Client: The target is an archaeal Trm112 family protein: MRRWLLDILVCPIDKSDLQLRVFDESNDEIMEGVLICSRCKRLYPIIKGIPVLLPDELRDKSVEQEFYNRWKDRLV

The starting binder is an antibody Fv: VH: QVQLVQSGAEVKKPGASVKVSCKASGYTSTNDIIHWVRQAPGQGLEWMGYILPEYDVTKYNEKFKGKATMTSDTSASTAYMELSSLRSDDTAVYYCARTEFGESRALLYWGQGTTVTVSS VL: DIVMTQSPSTLSASVGDRVTITCKASQSINSRLAWYQQKPGKAPKLLISDASTLQSGVPSRFSGSGSGTEFTLTISSLQPDDFATYFCQQSYSFPLTFGQGTKLEIK

The predicted pose of the binder on its target:
Amino acid sequence: MRRWLLDILVCPIDKSDLQLRVFDESNDEIMEGVLICSRCKRLYPIIKGIPVLLPDELRDKSVEQEFYNRWKDRLV
Amino acid sequence: QVQLVQSGAEVKKPGASVKVSCKASGYTSTNDIIHWVRQAPGQGLEWMGYILPEYDVTKYNEKFKGKATMTSDTSASTAYMELSSLRSDDTAVYYCARTEFGESRALLYWGQGTTVTVSS
Amino acid sequence: DIVMTQSPSTLSASVGDRVTITCKASQSINSRLAWYQQKPGKAPKLLISDASTLQSGVPSRFSGSGSGTEFTLTISSLQPDDFATYFCQQSYSFPLTFGQGTKLEIK
Repeated sequence: MRRWLLDILVCPIDKSDLQLRVFDESNDEIMEGVLICSRCKRLYPIIKGIPVLLPDELRDKSVEQEFYNRWKDRLV
Repeated sequence: QVQLVQSGAEVKKPGASVKVSCKASGYTSTNDIIHWVRQAPGQGLEWMGYILPEYDVTKYNEKFKGKATMTSDTSASTAYMELSSLRSDDTAVYYCARTEFGESRALLYWGQGTTVTVSS
Repeated sequence: DIVMTQSPSTLSASVGDRVTITCKASQSINSRLAWYQQKPGKAPKLLISDASTLQSGVPSRFSGSGSGTEFTLTISSLQPDDFATYFCQQSYSFPLTFGQGTKLEIK
């Protein structure tokens, strides 16, 4: 994900601004990180450079569990 | 208003196990972090670990690995802690506490505590 | 593990007294320190986070200070409701660790 996308991305639930936390970055490309809704505090992971800005019913829990377990020391 | 309600007191024999529940009321579960803290009689507080219930991700204090197993049921908004192979020195009050991702690690919301008594 | 050491272990005081409780960390924790009050048979209550941030609903007679390795909790004018046990906790790194407690008793 490119950092400038943060200027146009919004929470898919309430359209609020998103806060970015970077876990892994390579030359202006955010590969791993999390987007946090400033209002509802919902988390949206960035996995392999792709932000998972999807409704709950479309999210793959097993892929996201692996992501959160990998980064738990940076999340809590 | 965050509320944590724990299961009732337990009396167990050495070698048994116990499962304590912690039910959270009325909040988004995506950011929930449930901590477990024990307090032996007349003693201080010991952090046991946390669980992220939405993702079933855990971290244990090394002291309690193999003793404690933390799980959750997100459909019931309930976290669990199971203590195995109980000994008399496992006698304590067990608290759950809630924090959120991106917040302070200071424990603002506490359950009422569950007394576990292990006696032969 | 970061060891948290409180002093004194027991403190006797009268209503209206100014009391100070000290907490020392075995290494720097910056300002990542919390203070709790606990009464018999009750869960701990968070008073102060981040060394000096007073929680909502906590009386202004409570204050915290310090950074690095040494921290203090001060009660400026002791009230009857303040007789309890007090714990510090470092919120800097896992495992989270607590001081052994300070019992504040009526003289």

What does the site look like?

Consultant: Structures and outcomes here are computed, not measured, with each mutation's effect inferred from how its predicted interface scores. H: and L: mark the binder's heavy and light chains, target residues have no prefix, and numbering runs sequentially along each chain.

The site combines strands, a helical face and the target's tail, L75 and V76. H:F101 of CDR-H3 rests against I36, L43 and L75, while H:N31 hydrogen-bonds to the K41 backbone. CDR-H2 follows the helical face from Q65 to D73, where H:K59 forms a salt bridge. Side chains from both binder chains surround V76.

Client: What does H:N31Y do?

Consultant: It scores below the starting design. The model cannot place this mutant reliably, but tyrosine may be too large to preserve the asparagine's hydrogen bond from CDR-H1 to the K41 backbone.

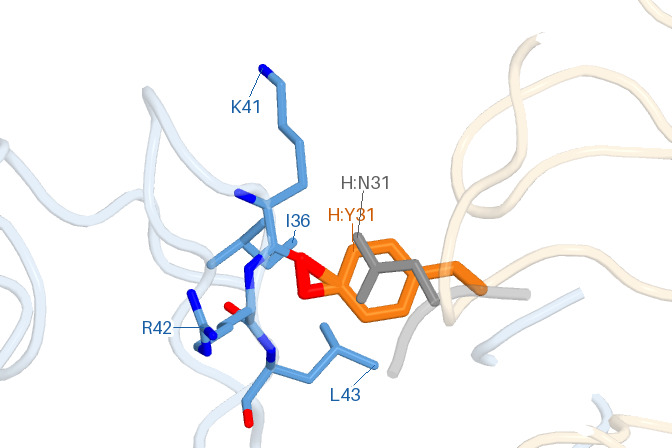
H:N31Y is shown with the old side chain gray, the new one orange, and target I36, K41, R42 and L43 blue. Throughout, dashed lines are the polar contacts of just the one model drawn; the discussion ignores those that don't recur across predictions.

Client: And H:E103D/L:F94L?

Consultant: That scores above the start and becomes the best design so far. In CDR-L3, leucine keeps phenylalanine's contact with V76 and adds D73. Neither acid at H:103 touches the target consistently. Elsewhere, H:I33 reaches L75, and H:Y50 gains packing and a backbone hydrogen bond at K72. H:V57 loses its packing on K72, and the hydrogen bonds from H:T58 to K72 and H:R105 to V76 disappear. The interface seems to resettle, though neither mutation can be credited alone. Both carry forward.

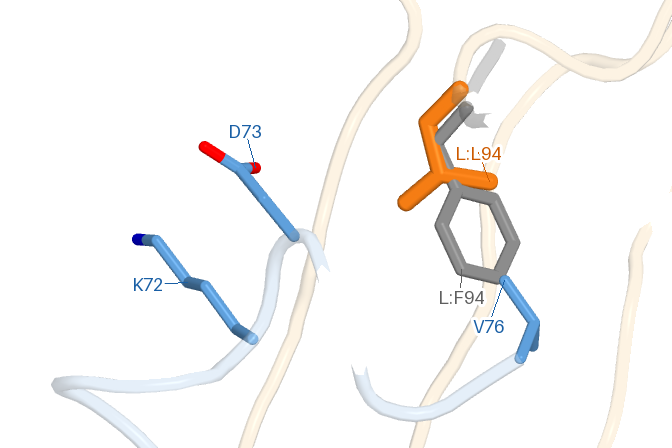
L:F94L is shown with target K72, D73 and V76, the old binder overlaid on the new pose.

Client: What about H:L52F?

Consultant: It scores far below the best design so far. This CDR-H2 leucine now lies against Y68. A rigid ring may not fit these surroundings, but the mutant has no dependable pose to confirm that.

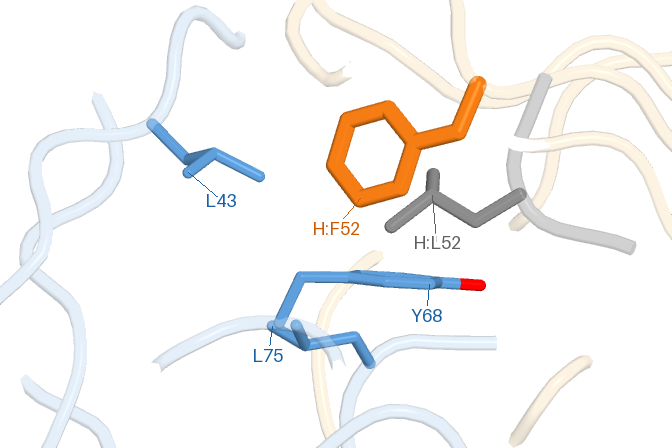
H:L52F is shown with target L43, Y68 and L75.

Client: How does H:N31V/H:F101Y fare?

Consultant: This pair scores far below the best design so far, and its placement is uncertain. Valine cannot make the asparagine side chain's bond to K41. H:F101 sits in a largely hydrophobic patch of R21, F23, V34, I36, L43 and L75, where burying a hydroxyl could be costly. Either mutation might be responsible.

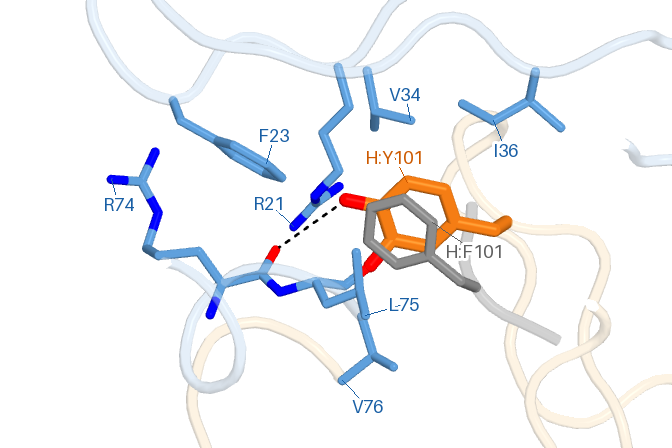
H:F101Y is shown with target R21, F23, V34, I36, R74, L75 and V76.

Client: And H:Y50W/H:K59R, in CDR-H2?

Consultant: It scores below the best design so far. Arginine preserves the D73 salt bridge, and tryptophan still covers K72, L75 and V76, but tyrosine's hydrogen bond to the K72 backbone is gone. Although H:V57 and H:T58 regain K72, H:F101 loses R21 and F23, and L:L94 loses D73. Those losses may outweigh the gains.

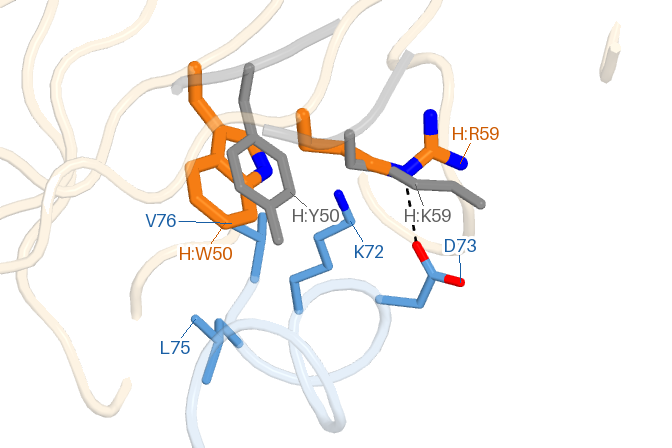
H:Y50W/H:K59R is shown with target K72, D73, L75 and V76.

Client: What happens with H:L52F/H:T99Y?

Consultant: The mutant scores far below the best design so far. It enlarges both the leucine against Y68 and a CDR-H3 threonine with no consistent target contact. Crowding is plausible, but no reliable arrangement emerges.

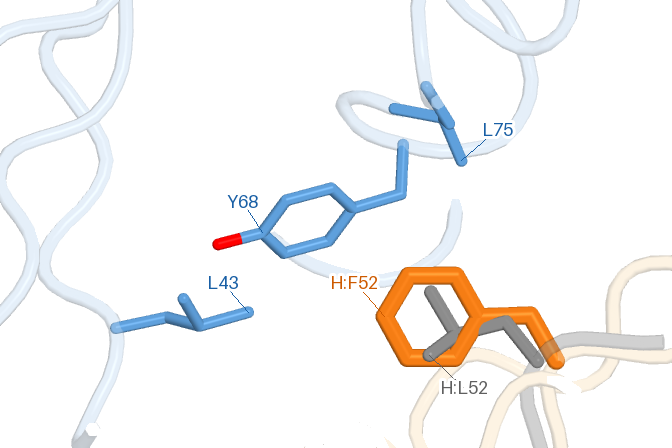
H:L52F is overlaid on the earlier pose, with target L43, Y68 and L75.

Client: How about H:N31V/H:R105V?

Consultant: It scores about level with the best design so far and is not kept. H:V31 trades the hydrogen bond for packing against K41 and R42, retaining L43. H:V105 reaches V76, where arginine has no stable contact, while H:I33 loses L75. Valine at H:31 is therefore tolerable here, casting some suspicion on H:F101Y in the earlier pair.

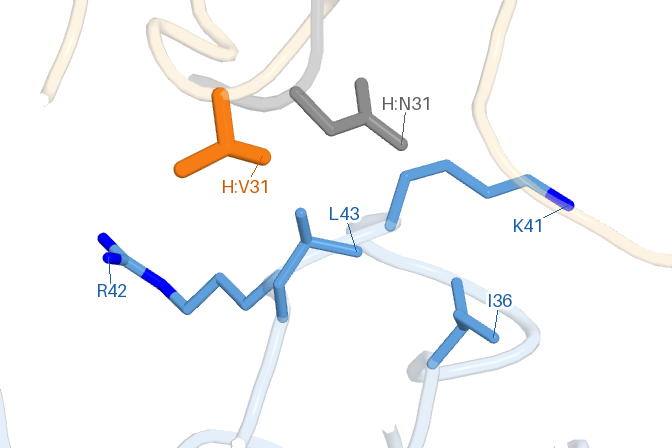
H:N31V is shown with target I36, K41, R42 and L43.

Client: And H:L52F/H:D56G?

Consultant: That scores far below the best design so far, with no trustworthy pose. H:D56 only grazes Q65, and glycine could loosen the loop, but H:L52F alone already produces a large drop.

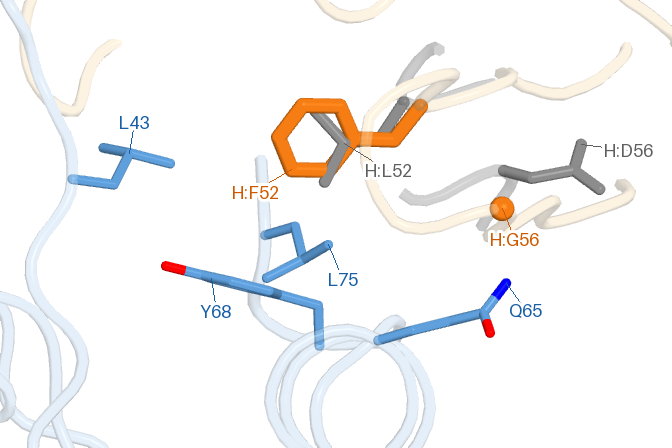
H:L52F/H:D56G is overlaid on the earlier pose, with target L43, Q65, Y68 and L75.

Client: What does H:E54Q/H:T58V do?

Consultant: It scores far below the best design so far. H:E54 holds K61 through a salt bridge and a backbone hydrogen bond, whereas H:T58 merely brushes K72. Losing the charge is a reasonable suspect, but the mutations are not separated and the new contacts are unresolved.

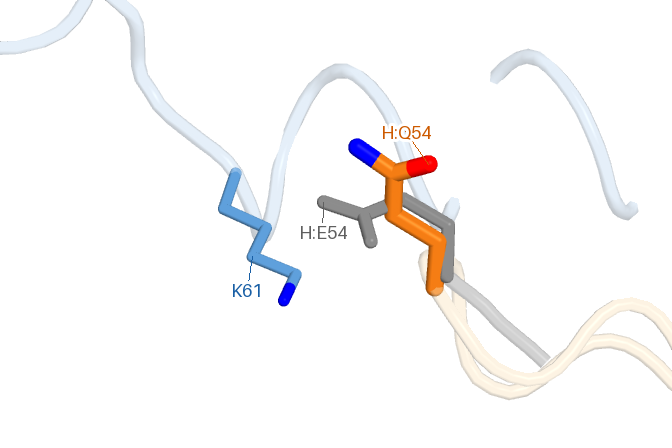
H:E54Q is overlaid on the earlier pose, with target K61.

Client: And H:S29A/H:I33Q, in CDR-H1?

Consultant: This mutant scores below the best design so far. Alanine gives up serine's marginal contact with K41. Glutamine hydrogen-bonds to the L75 backbone but sacrifices isoleucine's packing against L75 and V76, probably a poor exchange beside nonpolar side chains. L:R32 also approaches R21, bringing positive charges together.

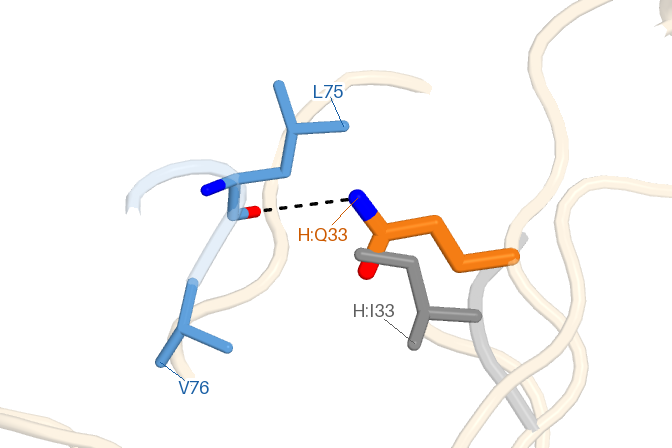
H:I33Q is shown with target L75 and V76.

Client: What about H:L52F/H:V57F?

Consultant: The pair scores far below the best design so far and cannot be positioned with confidence. Both original residues touch Y68, and H:V57 also meets N69. Two rings might crowd the helix, though H:L52F could account for the result alone.

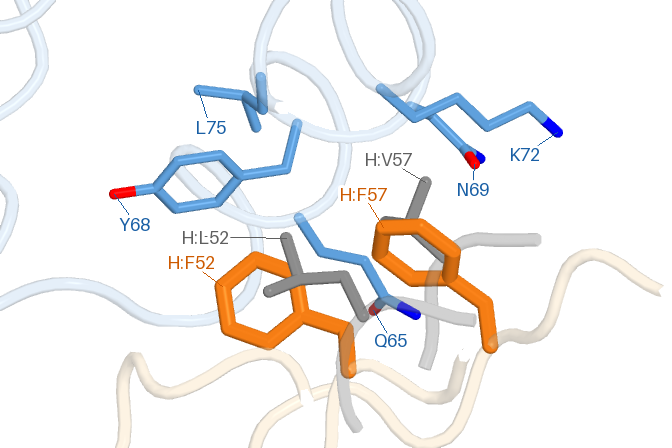
H:L52F/H:V57F is shown with target Q65, Y68, N69, K72 and L75.

Client: How does H:R105N fare?

Consultant: It scores above the best design so far and carries forward. Neither residue contacts the target consistently, so contacts do not explain the gain. A shorter, neutral side chain might ease crowding in CDR-H3 or repulsion from R21.

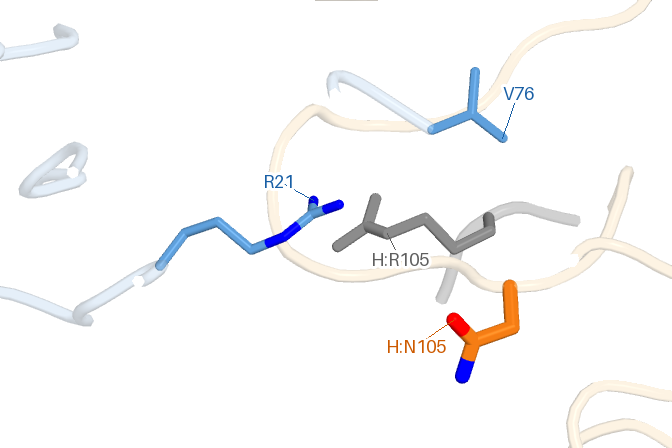
H:R105N is shown with target R21 and V76.

Client: And H:Y50V?

Consultant: That scores far below the new best design so far. The pose is uncertain, but valine lacks the hydroxyl for bonding to the K72 backbone and is probably too short to span K72, L75 and V76.

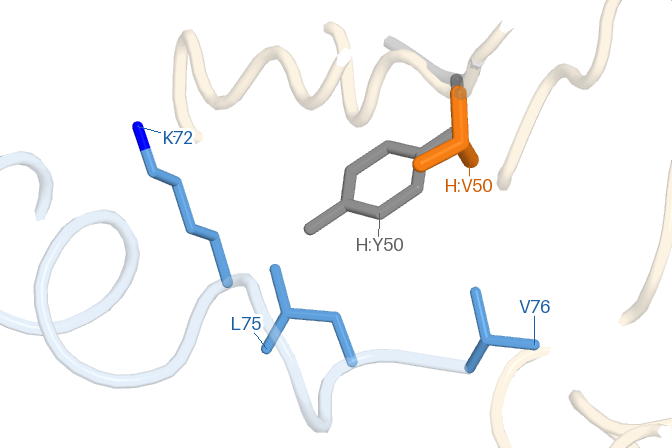
H:Y50V is overlaid on the earlier pose, with target K72, L75 and V76.

Client: What happens with H:Y50K/H:F101Y?

Consultant: It too scores far below the best design so far, without a reliable pose. Lysine would replace a packed ring with a positive charge near K72, and tyrosine would bring a hydroxyl toward V34, I36, L43 and L75. Either could hurt.

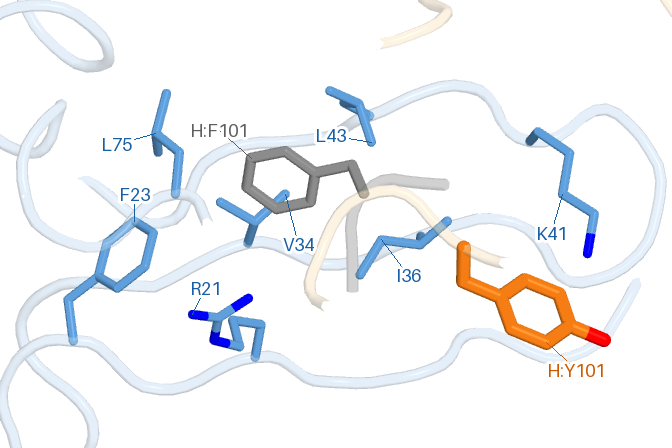
H:F101Y is overlaid on the earlier pose, with target R21, F23, V34, I36, K41, L43 and L75.

Client: And H:L52F/H:T99Y on the current design?

Consultant: Now the pair scores above the best design so far and is kept. H:F52 retains Y68 and adds L43, while H:Y99 gains a contact with V76 and H:Y50 loses its own. Only H:R105N distinguishes this mutant from the earlier one with the same pair, so the benefit depends on that background. Perhaps removing arginine lets the loops accommodate larger rings. Their individual contributions remain unknown.

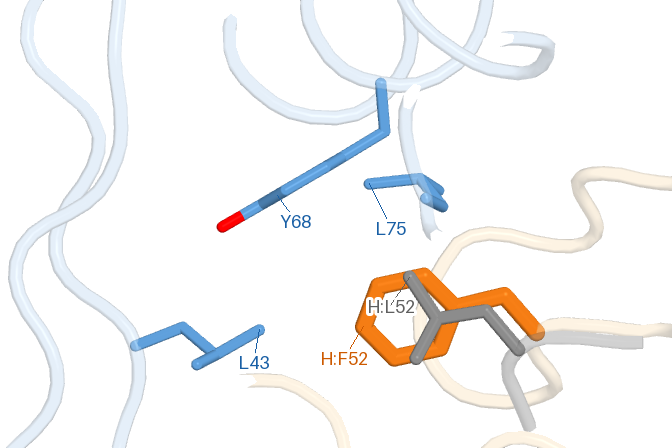
H:L52F is shown with target L43, Y68 and L75.

Client: Which design is best overall?

Consultant: The one carrying H:L52F/H:T99Y/H:E103D/H:R105N/L:F94L, which scores far above the start and has a confidently predicted interface: VH: QVQLVQSGAEVKKPGASVKVSCKASGYTSTNDIIHWVRQAPGQGLEWMGYIFPEYDVTKYNEKFKGKATMTSDTSASTAYMELSSLRSDDTAVYYCARYEFGDSNALLYWGQGTTVTVSS VL: DIVMTQSPSTLSASVGDRVTITCKASQSINSRLAWYQQKPGKAPKLLISDASTLQSGVPSRFSGSGSGTEFTLTISSLQPDDFATYFCQQSYSLPLTFGQGTKLEIK

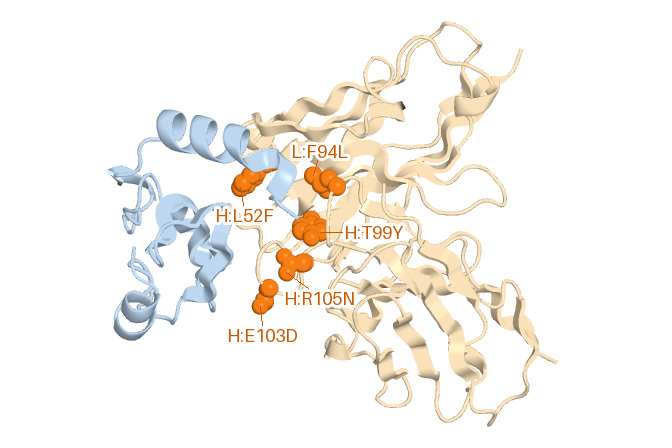
The final complex is shown with the target pale blue, the binder pale orange, and side chains changed from the start as orange spheres.

Client: What does this target want from a binder?

Consultant: The predictions favor aromatic packing bordered by polar contacts. H:F101 covers the hydrophobic strand patch and L75, H:F52 bridges L43 and Y68, and H:Y99 and L:L94 meet V76. Along the helical face, they favor tyrosines that both pack and hydrogen-bond, H:Y50 at K72 and H:Y55 at E64 and Q65, with compact H:V57 against Y68 and N69 and positive H:K59 opposite D73. Short polar residues complete the final model: H:N31 bonds to the K41 backbone, H:D103 to Q19 and H:N105 to R21.

They disfavor replacing H:Y50, putting tyrosine at H:31, and introducing H:F52 while H:R105 remains. More tentatively, since the evidence comes from paired mutations, they favor keeping H:33 nonpolar, H:54 acidic and the H:101 ring free of a hydroxyl.